Designing an antibody Fv against the molybdopterin synthase sulfur carrier subunit

Target, molybdopterin synthase sulfur carrier subunit: MHVVVKLFAQYREGRFKVEERNYAIGTTAQMVIDLLELESVSPLGVLMVNNKHVEPSYCLQEGDVIALFPKVGGG

Starting Fv, numbered sequentially along each chain: VH: EVQLVQSGGGLVQPGRSLRLSCTASGFTSSNNAYSWVRQAPGKGLEWVGFIVSQSNGGTTEYAASVKGRFTISRDDSKSIAYLQMNSLKTEDTAVYYCTRDDKGLEYWGQGTLVTVSS VL: DVVMTQSPLSLPVTPGEPASISCRSSQSFVDGDGYSSLDWYLQKPGQSPQLLIYLVSERVSGVPDRFSGSGSGTDFTLKISRVEAEDVGVYYCMQETLSGIITFGPGTKVDIK

Predicted starting complex, target first:
């Protein structure tokens, strides 16, 4: 199952800006977050699939574009 | 110390080609994207395009104003990014910056002037 | 296509006083949540641009806390609580789309009057 993964801000450090990845059928958005170890860097701020907000339990589909933003702190 | 050092600019006639280079040093990872940003004399910043790392597939994207004429490439074994500019026009006259994308465009080269004039 | 605007385009300031720069995008990057890939850059006279703030409000390490960013949707603001002489230059906002397309605002020139 092919999914385009887009990372923003500090999630990019040591990783990538945009990458196509191949995930097993049944992979959820939370599993992608865990595999990339994003929450060890910063808490998740925004999770979107195909430009729409989804729950972390959302099951990814072939051709999905997932976008992951860290939580911003107060300025 | 982290640096982006640029070379390859100059004066060229319309319709000709020029290649810019950007050499990175002091970075601990080669996974970051490079962007090119230009600034016409007395004008604002204009994004030109990006290239992701070779390990991430080397994908490129370009601004509409340069698409089809400019090509971004990189050689991660040498820590160099390139901007190949073909079919140059007078409106391409600008200082060209290379950047490395991290928390945004965090690292910038010194800029290279390209002048396209008859 | 995304169009970015800034106001004012020229901002004369007195040292020690506050300054405020507005940025507006023709398109919201992320509807409803207020999250945006919105950065602020400063280009001091004769220098390359430098990143000040990313993700609307996050200061880069080493940027003084007199700089703050705020906003959501299509409307964003950079504030300098007390302007110093070293703050002169042109300030650009920038938005990145989900596809990675980058658009800069036209710039705001901050100068000492």
């Amino acid at each position: 199952m092919h999914v385009v993964v887009k990372l923003f801000a500090q999630y990019r450090e040591g990783r990538f800006k945009v990458e196509e990845r191949n995930y097993a059928i049944g992979t959820t958005a939370q599993m992608v977050i865990d595999l990339l170890e994003l929450e060890s860097v910063s808490p998740l701020g925004v999770l979107m699939v195909n430009n729409k907000h989804v729950e972390p339990s959302y099951c990814l589909q072939e051709g999905d574009v997932i976008a992951l933003f860290p939580k911003v702190g107060g300025g | 110390e982290v640096q982006l050092v640029q070379s390859g600019g100059g004066l060229v006639q319309p319709g000709r080609s020029l290649r810019l280079s950007c050499t990175a040093s002091g970075f601990t990872s080669s996974n970051n994207a490079y962007s090119w940003v230009r600034q016409a004399p007395g004008k604002g910043l204009e994004w030109v395009g990006f290239i992701v790392s070779q390990s991430n597939g080397g994908t490129t994207e370009y601004a509409a104003s340069v698409k089809g004429r400019f090509t971004i490439s990189r050689d991660d074994s040498k820590s160099i990014a390139y901007l190949q500019m073909n079919s140059l026009k007078t409106e391409d006259t600008a200082v060209y910056y290379c950047t490395r994308d991290d928390k945004g465009l965090e690292y910038w080269g010194q800029g290279t002037l390209v002048t396209v004039s008859s | 296509d995304v169009v970015m605007t800034q106001s004012p385009l020229s901002l004369p300031v007195t040292p020690g006083e506050p300054a405020s720069i507005s940025c507006r995008s023709s398109q919201s990057f992320v509807d409803g949540d207020g999250y945006s890939s919105l950065d602020w850059y400063l280009q001091k006279p004769g220098q390359s641009p430098q990143l000040l703030i990313y993700l609307v409000s996050e200061r880069v390490s080493g940027v003084p806390d007199r700089f703050s960013g705020s906003g959501s949707g299509t409307d964003f603001t950079l504030k300098i609580s007390r302007v110093e002489a070293e703050d002169v230059g042109v300030y650009y906002c920038m938005q990145e789309t989900l596809s990675g397309i980058i658009t800069f605002g036209p710039g705001t020139k901050v100068d000492i009057k």

All structures and binding outcomes here are computational predictions, and none has been measured.

1. Heavy-chain Glu106Asp is likely an improvement. The starting Fv cannot be placed reliably on the target, and the shortened CDR-H3 side chain makes no lasting contact, so any benefit is presumably indirect. This design becomes the parent.

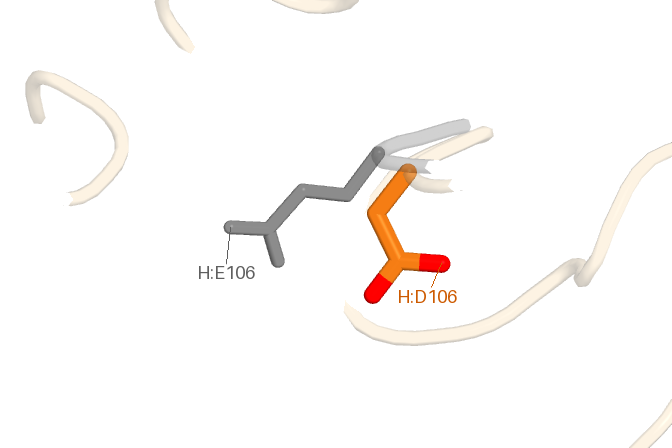
Heavy-chain Glu106Asp, with the old side chain gray and the new one orange; target residues, blue in the close-ups, are too distant to appear here. Only one of the repeated predictions is pictured each time, with dashes for its possible hydrogen bonds; the text counts only contacts that most of the models share.

2. With light-chain Phe29Trp, the Fv is predicted to bind more weakly than the parent. Either ring in CDR-L1 rests against target Phe8 and Phe69, but light-chain Leu98 loses target Met48. The bulkier indole may disturb neighboring packing, and Phe29 stays.

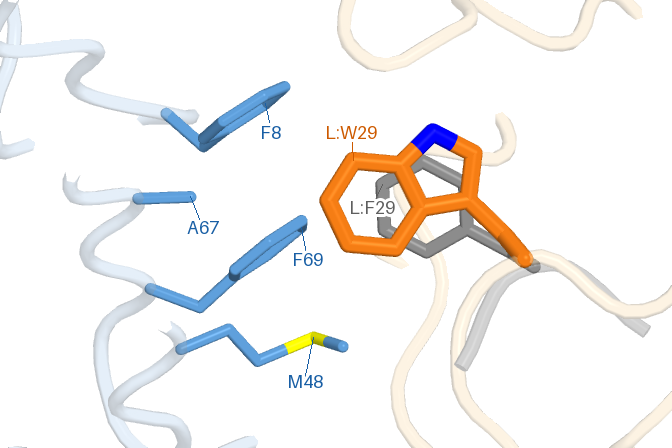
Light-chain Phe29Trp beside target Phe8, Met48, Ala67 and Phe69.

3. With heavy-chain Asn56Asp, affinity will probably stay put. Asn56 in CDR-H2 lies against target Glu19, whereas aspartate, perhaps repelled, holds no stable contact. Light-chain Val30 picks up target Val46, possibly offsetting the loss. The parent is retained.

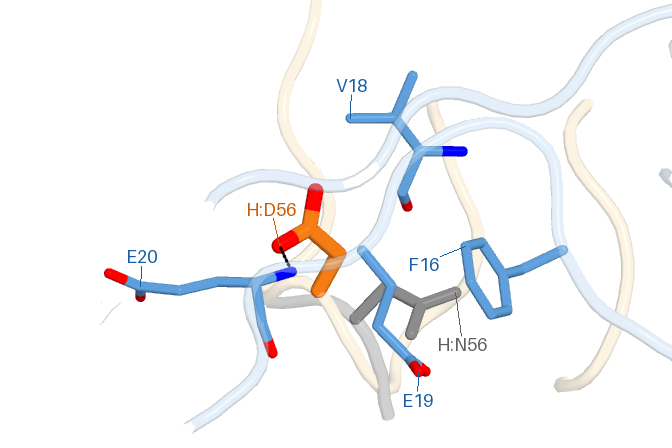
Heavy-chain Asn56Asp near target Phe16, Val18, Glu19 and Glu20.

4. Combining heavy-chain Ser55Thr with light-chain Tyr35Ile and Glu58Leu is likely a major setback. In the parent, Ser55 grazes target Glu19, and Glu58 grazes target Gly73 and Gly74. Tyr35 in CDR-L1 covers target Gly45, Val46, Lys71 and Val72. The variant has no reliable placement and is dropped. Losing the broad ring is a plausible cause, but no substitution is isolated.

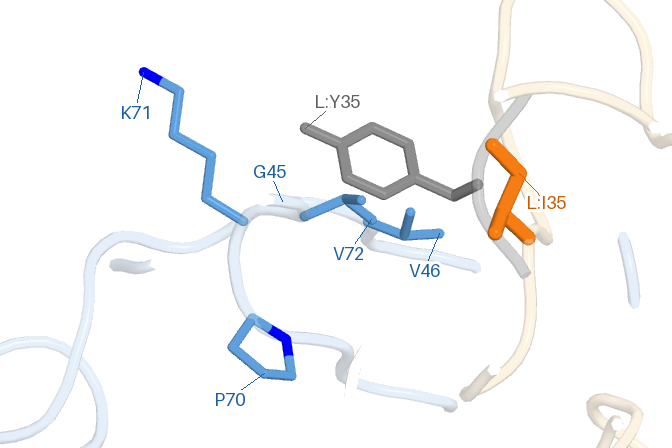
Light-chain Tyr35Ile with target Gly45, Val46, Pro70, Lys71 and Val72.

5. The design with heavy-chain Ser35Ala and Asp102Tyr plus light-chain Leu55Met is predicted to bind far more weakly than the parent. Ser35 has no persistent contact, Asp102 makes a backbone hydrogen bond to target Arg12, and Leu55 in CDR-L2 sits against target Ala9, Pro70 and Val72. No convincing complex emerges to show which change matters, and all are discarded.

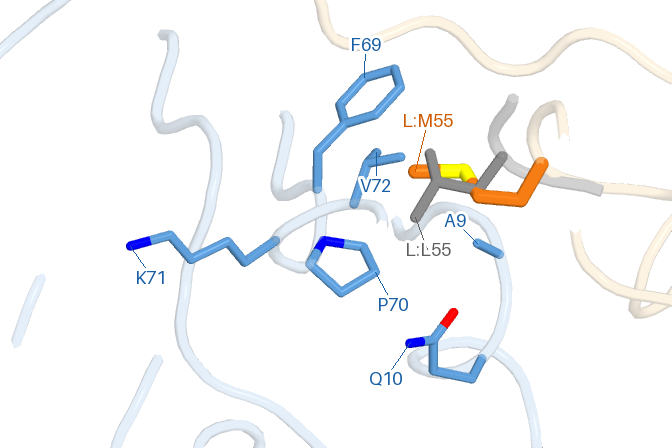
Light-chain Leu55Met among target Ala9, Gln10 and Phe69 through Val72.

6. With heavy-chain Lys103Arg, affinity will probably fall sharply. Lys103 in CDR-H3 packs against target Ala9 and Glu13 and forms a salt bridge with the latter. Arginine preserves the charge, yet the binding mode becomes uncertain, which the contacts do not explain. The parent stands.

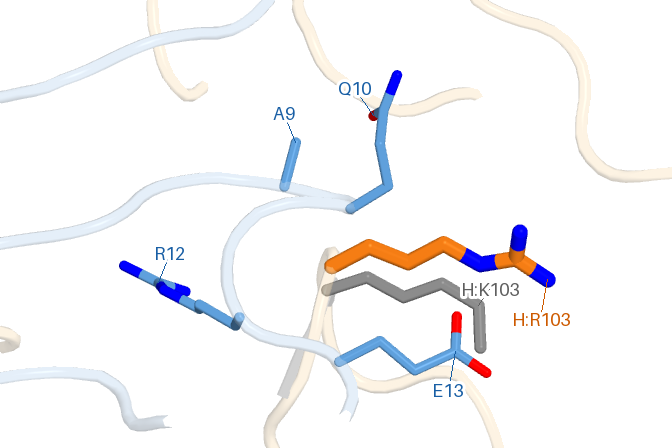
Heavy-chain Lys103Arg near target Ala9, Gln10, Arg12 and Glu13.

7. Light-chain Glu96Tyr is likely a severe setback. Glu96 in CDR-L3 touches target Phe8 and forms salt bridges with target Arg12 and Lys17. A neutral ring cannot supply either ion pair, which may be why the variant finds no dependable orientation. Glu96 is kept.

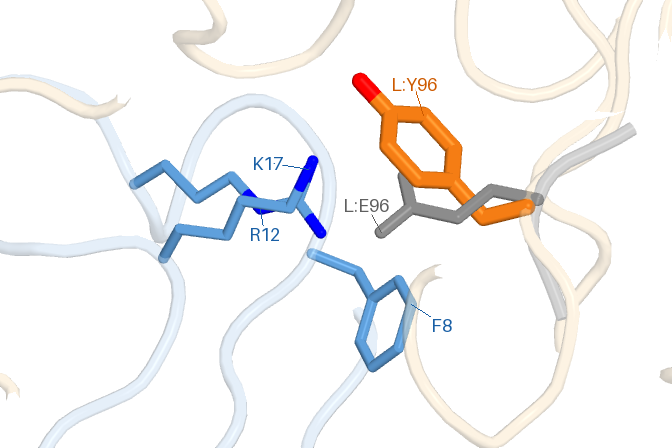
Light-chain Glu96Tyr, laid onto the parent's pose, with target Phe8, Arg12 and Lys17.

8. With heavy-chain Lys103Tyr, the Fv is expected to bind much more weakly than the parent, and the change is set aside. Tyrosine removes the charge that pairs with target Glu13, and no trustworthy complex results. Since arginine also fares poorly in this parent, charge alone cannot be the explanation.

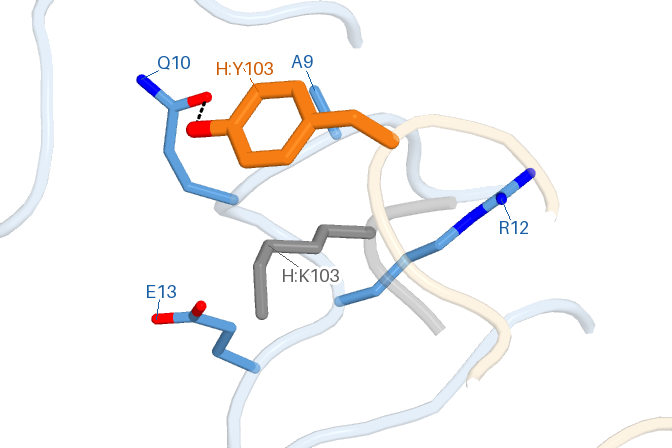
Heavy-chain Lys103Tyr near target Ala9, Gln10, Arg12 and Glu13.

9. With heavy-chain Ser55Ile and Asp102Pro plus light-chain Tyr35Phe, affinity will probably drop steeply. Isoleucine enlarges a side chain at the edge of target Glu19, proline constrains the backbone that bonds to target Arg12, and phenylalanine removes the hydroxyl from the ring lying on target Val46. Any of these could account for the poorly defined complex, and none is carried forward.

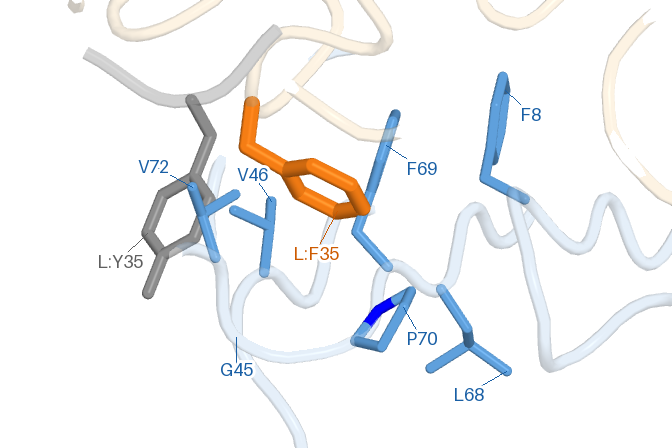
Light-chain Tyr35Phe, laid onto the parent's pose, with target Phe8, Gly45, Val46, Phe69 and Val72 among its neighbors.

10. Heavy-chain Asp101Glu and Lys103Tyr together with light-chain Tyr35Phe are likely a large setback. Asp101 in CDR-H3 forms a salt bridge with target Lys17, and glutamate keeps that charge on a longer arm. The variant cannot be positioned with confidence and is dropped. Lys103Tyr does comparable harm alone, so we learn little about the other two.

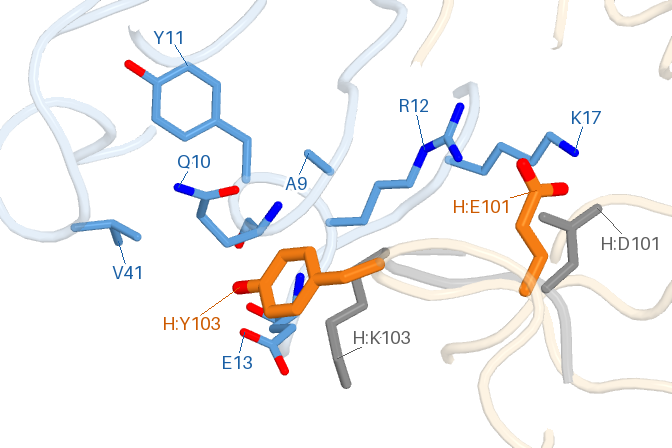
Heavy-chain Asp101Glu and Lys103Tyr, laid onto the parent's pose, near target Ala9 through Glu13, Lys17 and Val41.

11. With heavy-chain Asp102Glu, the Fv is predicted to bind about as strongly as the parent. Both acids make the backbone hydrogen bond to target Arg12 and sit against the like-charged target Glu13. Glutamate adds packing on Arg12, heavy-chain Asp101 gains a salt bridge to it, and light-chain Val30 reaches target Phe69. However, heavy-chain Lys103 loses its packing on Glu13. These shifts seem to cancel, and Asp102 stays.

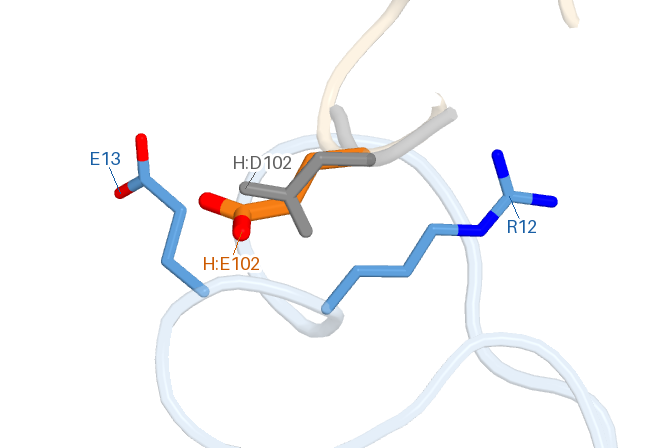
Heavy-chain Asp102Glu beside target Arg12 and Glu13.

12. With heavy-chain Asp101Arg, affinity will probably decrease greatly. The substitution replaces the acidic partner of target Lys17 with a long, positive side chain. A broken salt bridge, compounded by repulsion, would explain why no clear binding mode remains. Asp101 is retained.

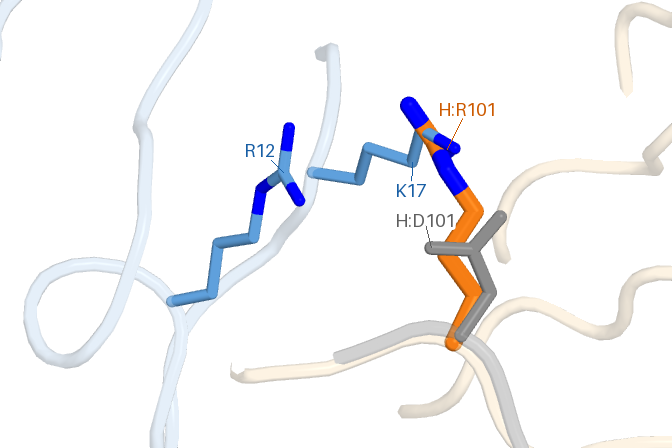
Heavy-chain Asp101Arg, laid onto the parent's pose, with target Arg12 and Lys17.

13. Light-chain Leu55Tyr is likely a large improvement. Tyrosine keeps leucine's contacts with target Ala9, Pro70 and Val72, reaches target Phe69, and hydrogen-bonds to the Pro70 backbone. A larger ring with a polar tip appears to suit this patch of nonpolar side chains and accessible backbone. Elsewhere in the light chain, Glu58 bonds to the target Gly75 backbone and Val30 meets target Phe69, while Tyr54 loses target Ala9 and Glu96 loses target Phe8. This design becomes the parent.

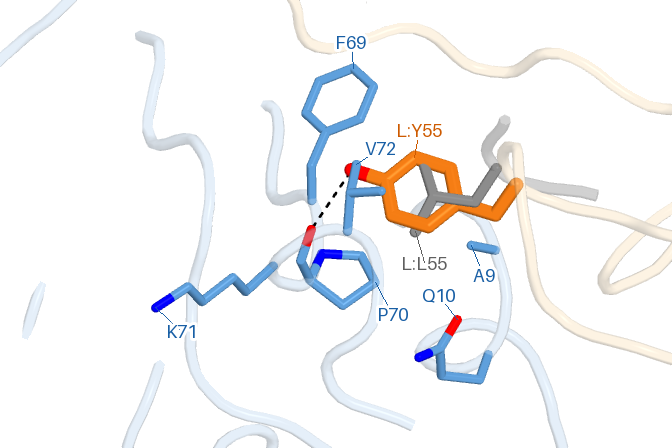
Light-chain Leu55Tyr among target Ala9, Gln10 and Phe69 through Val72.

14. With light-chain Tyr55Val, the Fv is predicted to bind far more weakly than its new parent. Valine still touches target Ala9 and Val72 but gives up Phe69, Pro70 and the hydrogen bond. The contacts just gained by light-chain Val30 and Glu58 also vanish. Hydrophobicity without reach seems insufficient, so Tyr55 stays.

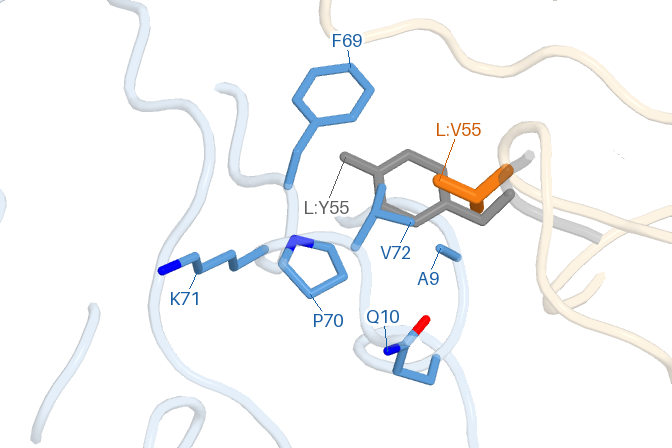
Light-chain Tyr55Val among target Ala9, Gln10 and Phe69 through Val72.

15. With heavy-chain Lys103Arg plus light-chain Ser37Thr and Gly100Leu, affinity will probably rise substantially. Arginine keeps lysine's contacts with target Ala9 and Glu13, including the salt bridge. Thr37 in CDR-L1 packs against target Phe8 and Phe69, where serine only brushed Phe8. Leu100 in CDR-L3 covers target Lys6, Phe8 and Val18, where glycine held no contact.

Heavy-chain Asn56 and Thr59 gain target Phe16 and Val18, respectively. Light-chain Tyr35 trades target Gly45 for Phe69, which light-chain Phe29 and Val30 release. Fuller nonpolar packing on the target's strands may drive the gain, though no substitution can be credited individually. Lys103Arg fared badly alone in design 6, so its effect appears to depend on context. All three are carried forward.

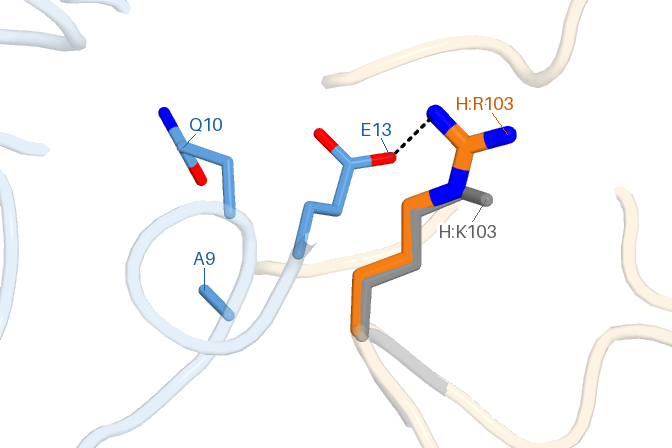
Heavy-chain Lys103Arg near target Ala9, Gln10 and Glu13.

16. Heavy-chain Asp101Tyr with light-chain Glu96Gln and Ser99Asp is likely a major setback. The first two remove the acids paired with target Lys17, one of which, Glu96, also pairs with target Arg12. Ser99 only skims target Lys6. The model no longer settles on a complex, plausibly because the salt bridges are gone, although the effects cannot be separated. The parent is kept.

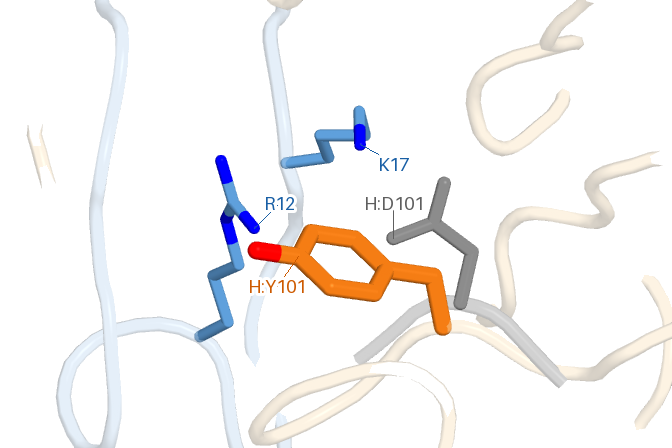
Heavy-chain Asp101Tyr, laid onto the parent's pose, with target Arg12 and Lys17.

Design 15 is the best overall, with a confidently modelled interface and far stronger predicted binding than the start. It carries heavy-chain Lys103Arg and Glu106Asp, and light-chain Ser37Thr, Leu55Tyr and Gly100Leu.

Final Fv: VH: EVQLVQSGGGLVQPGRSLRLSCTASGFTSSNNAYSWVRQAPGKGLEWVGFIVSQSNGGTTEYAASVKGRFTISRDDSKSIAYLQMNSLKTEDTAVYYCTRDDRGLDYWGQGTLVTVSS VL: DVVMTQSPLSLPVTPGEPASISCRSSQSFVDGDGYSTLDWYLQKPGQSPQLLIYYVSERVSGVPDRFSGSGSGTDFTLKISRVEAEDVGVYYCMQETLSLIITFGPGTKVDIK

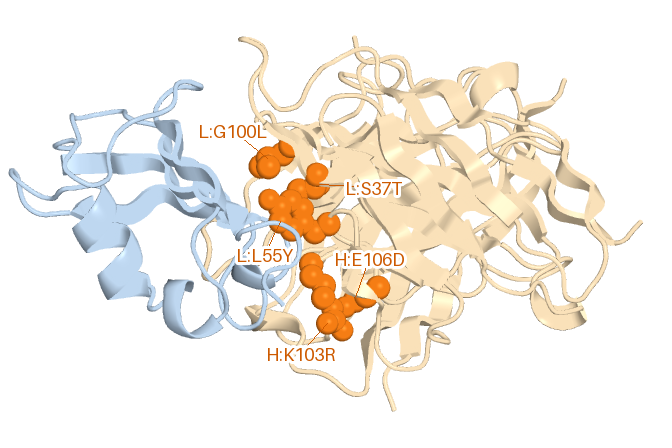
The final complex, with the target pale blue, the Fv pale orange and side chains that differ from the start as orange spheres.

For this target, the predictions favor nonpolar cover over its strand residues Phe8, Val18, Met48 and Phe69, shared among light-chain Tyr35, Thr37, Leu98 and Leu100. They also favor tyrosine at light-chain 55, spanning target Ala9, Phe69, Pro70 and Val72 while bonding to the backbone.

Alongside this packing, they favor matched charges: acids at heavy-chain 101 and light-chain 96 facing target Lys17 and Arg12, and a base at heavy-chain 103 facing target Glu13, with the choice of lysine or arginine depending on context. Heavy-chain 102, which binds through its backbone, accepts either acid, and aspartate is preferred to glutamate at heavy-chain 106.

The predictions argue against neutralizing or reversing the paired charges, shrinking light-chain Tyr55, or enlarging light-chain Phe29 to tryptophan. Replacing light-chain Tyr35 also looks risky, although that evidence comes only from combined substitutions.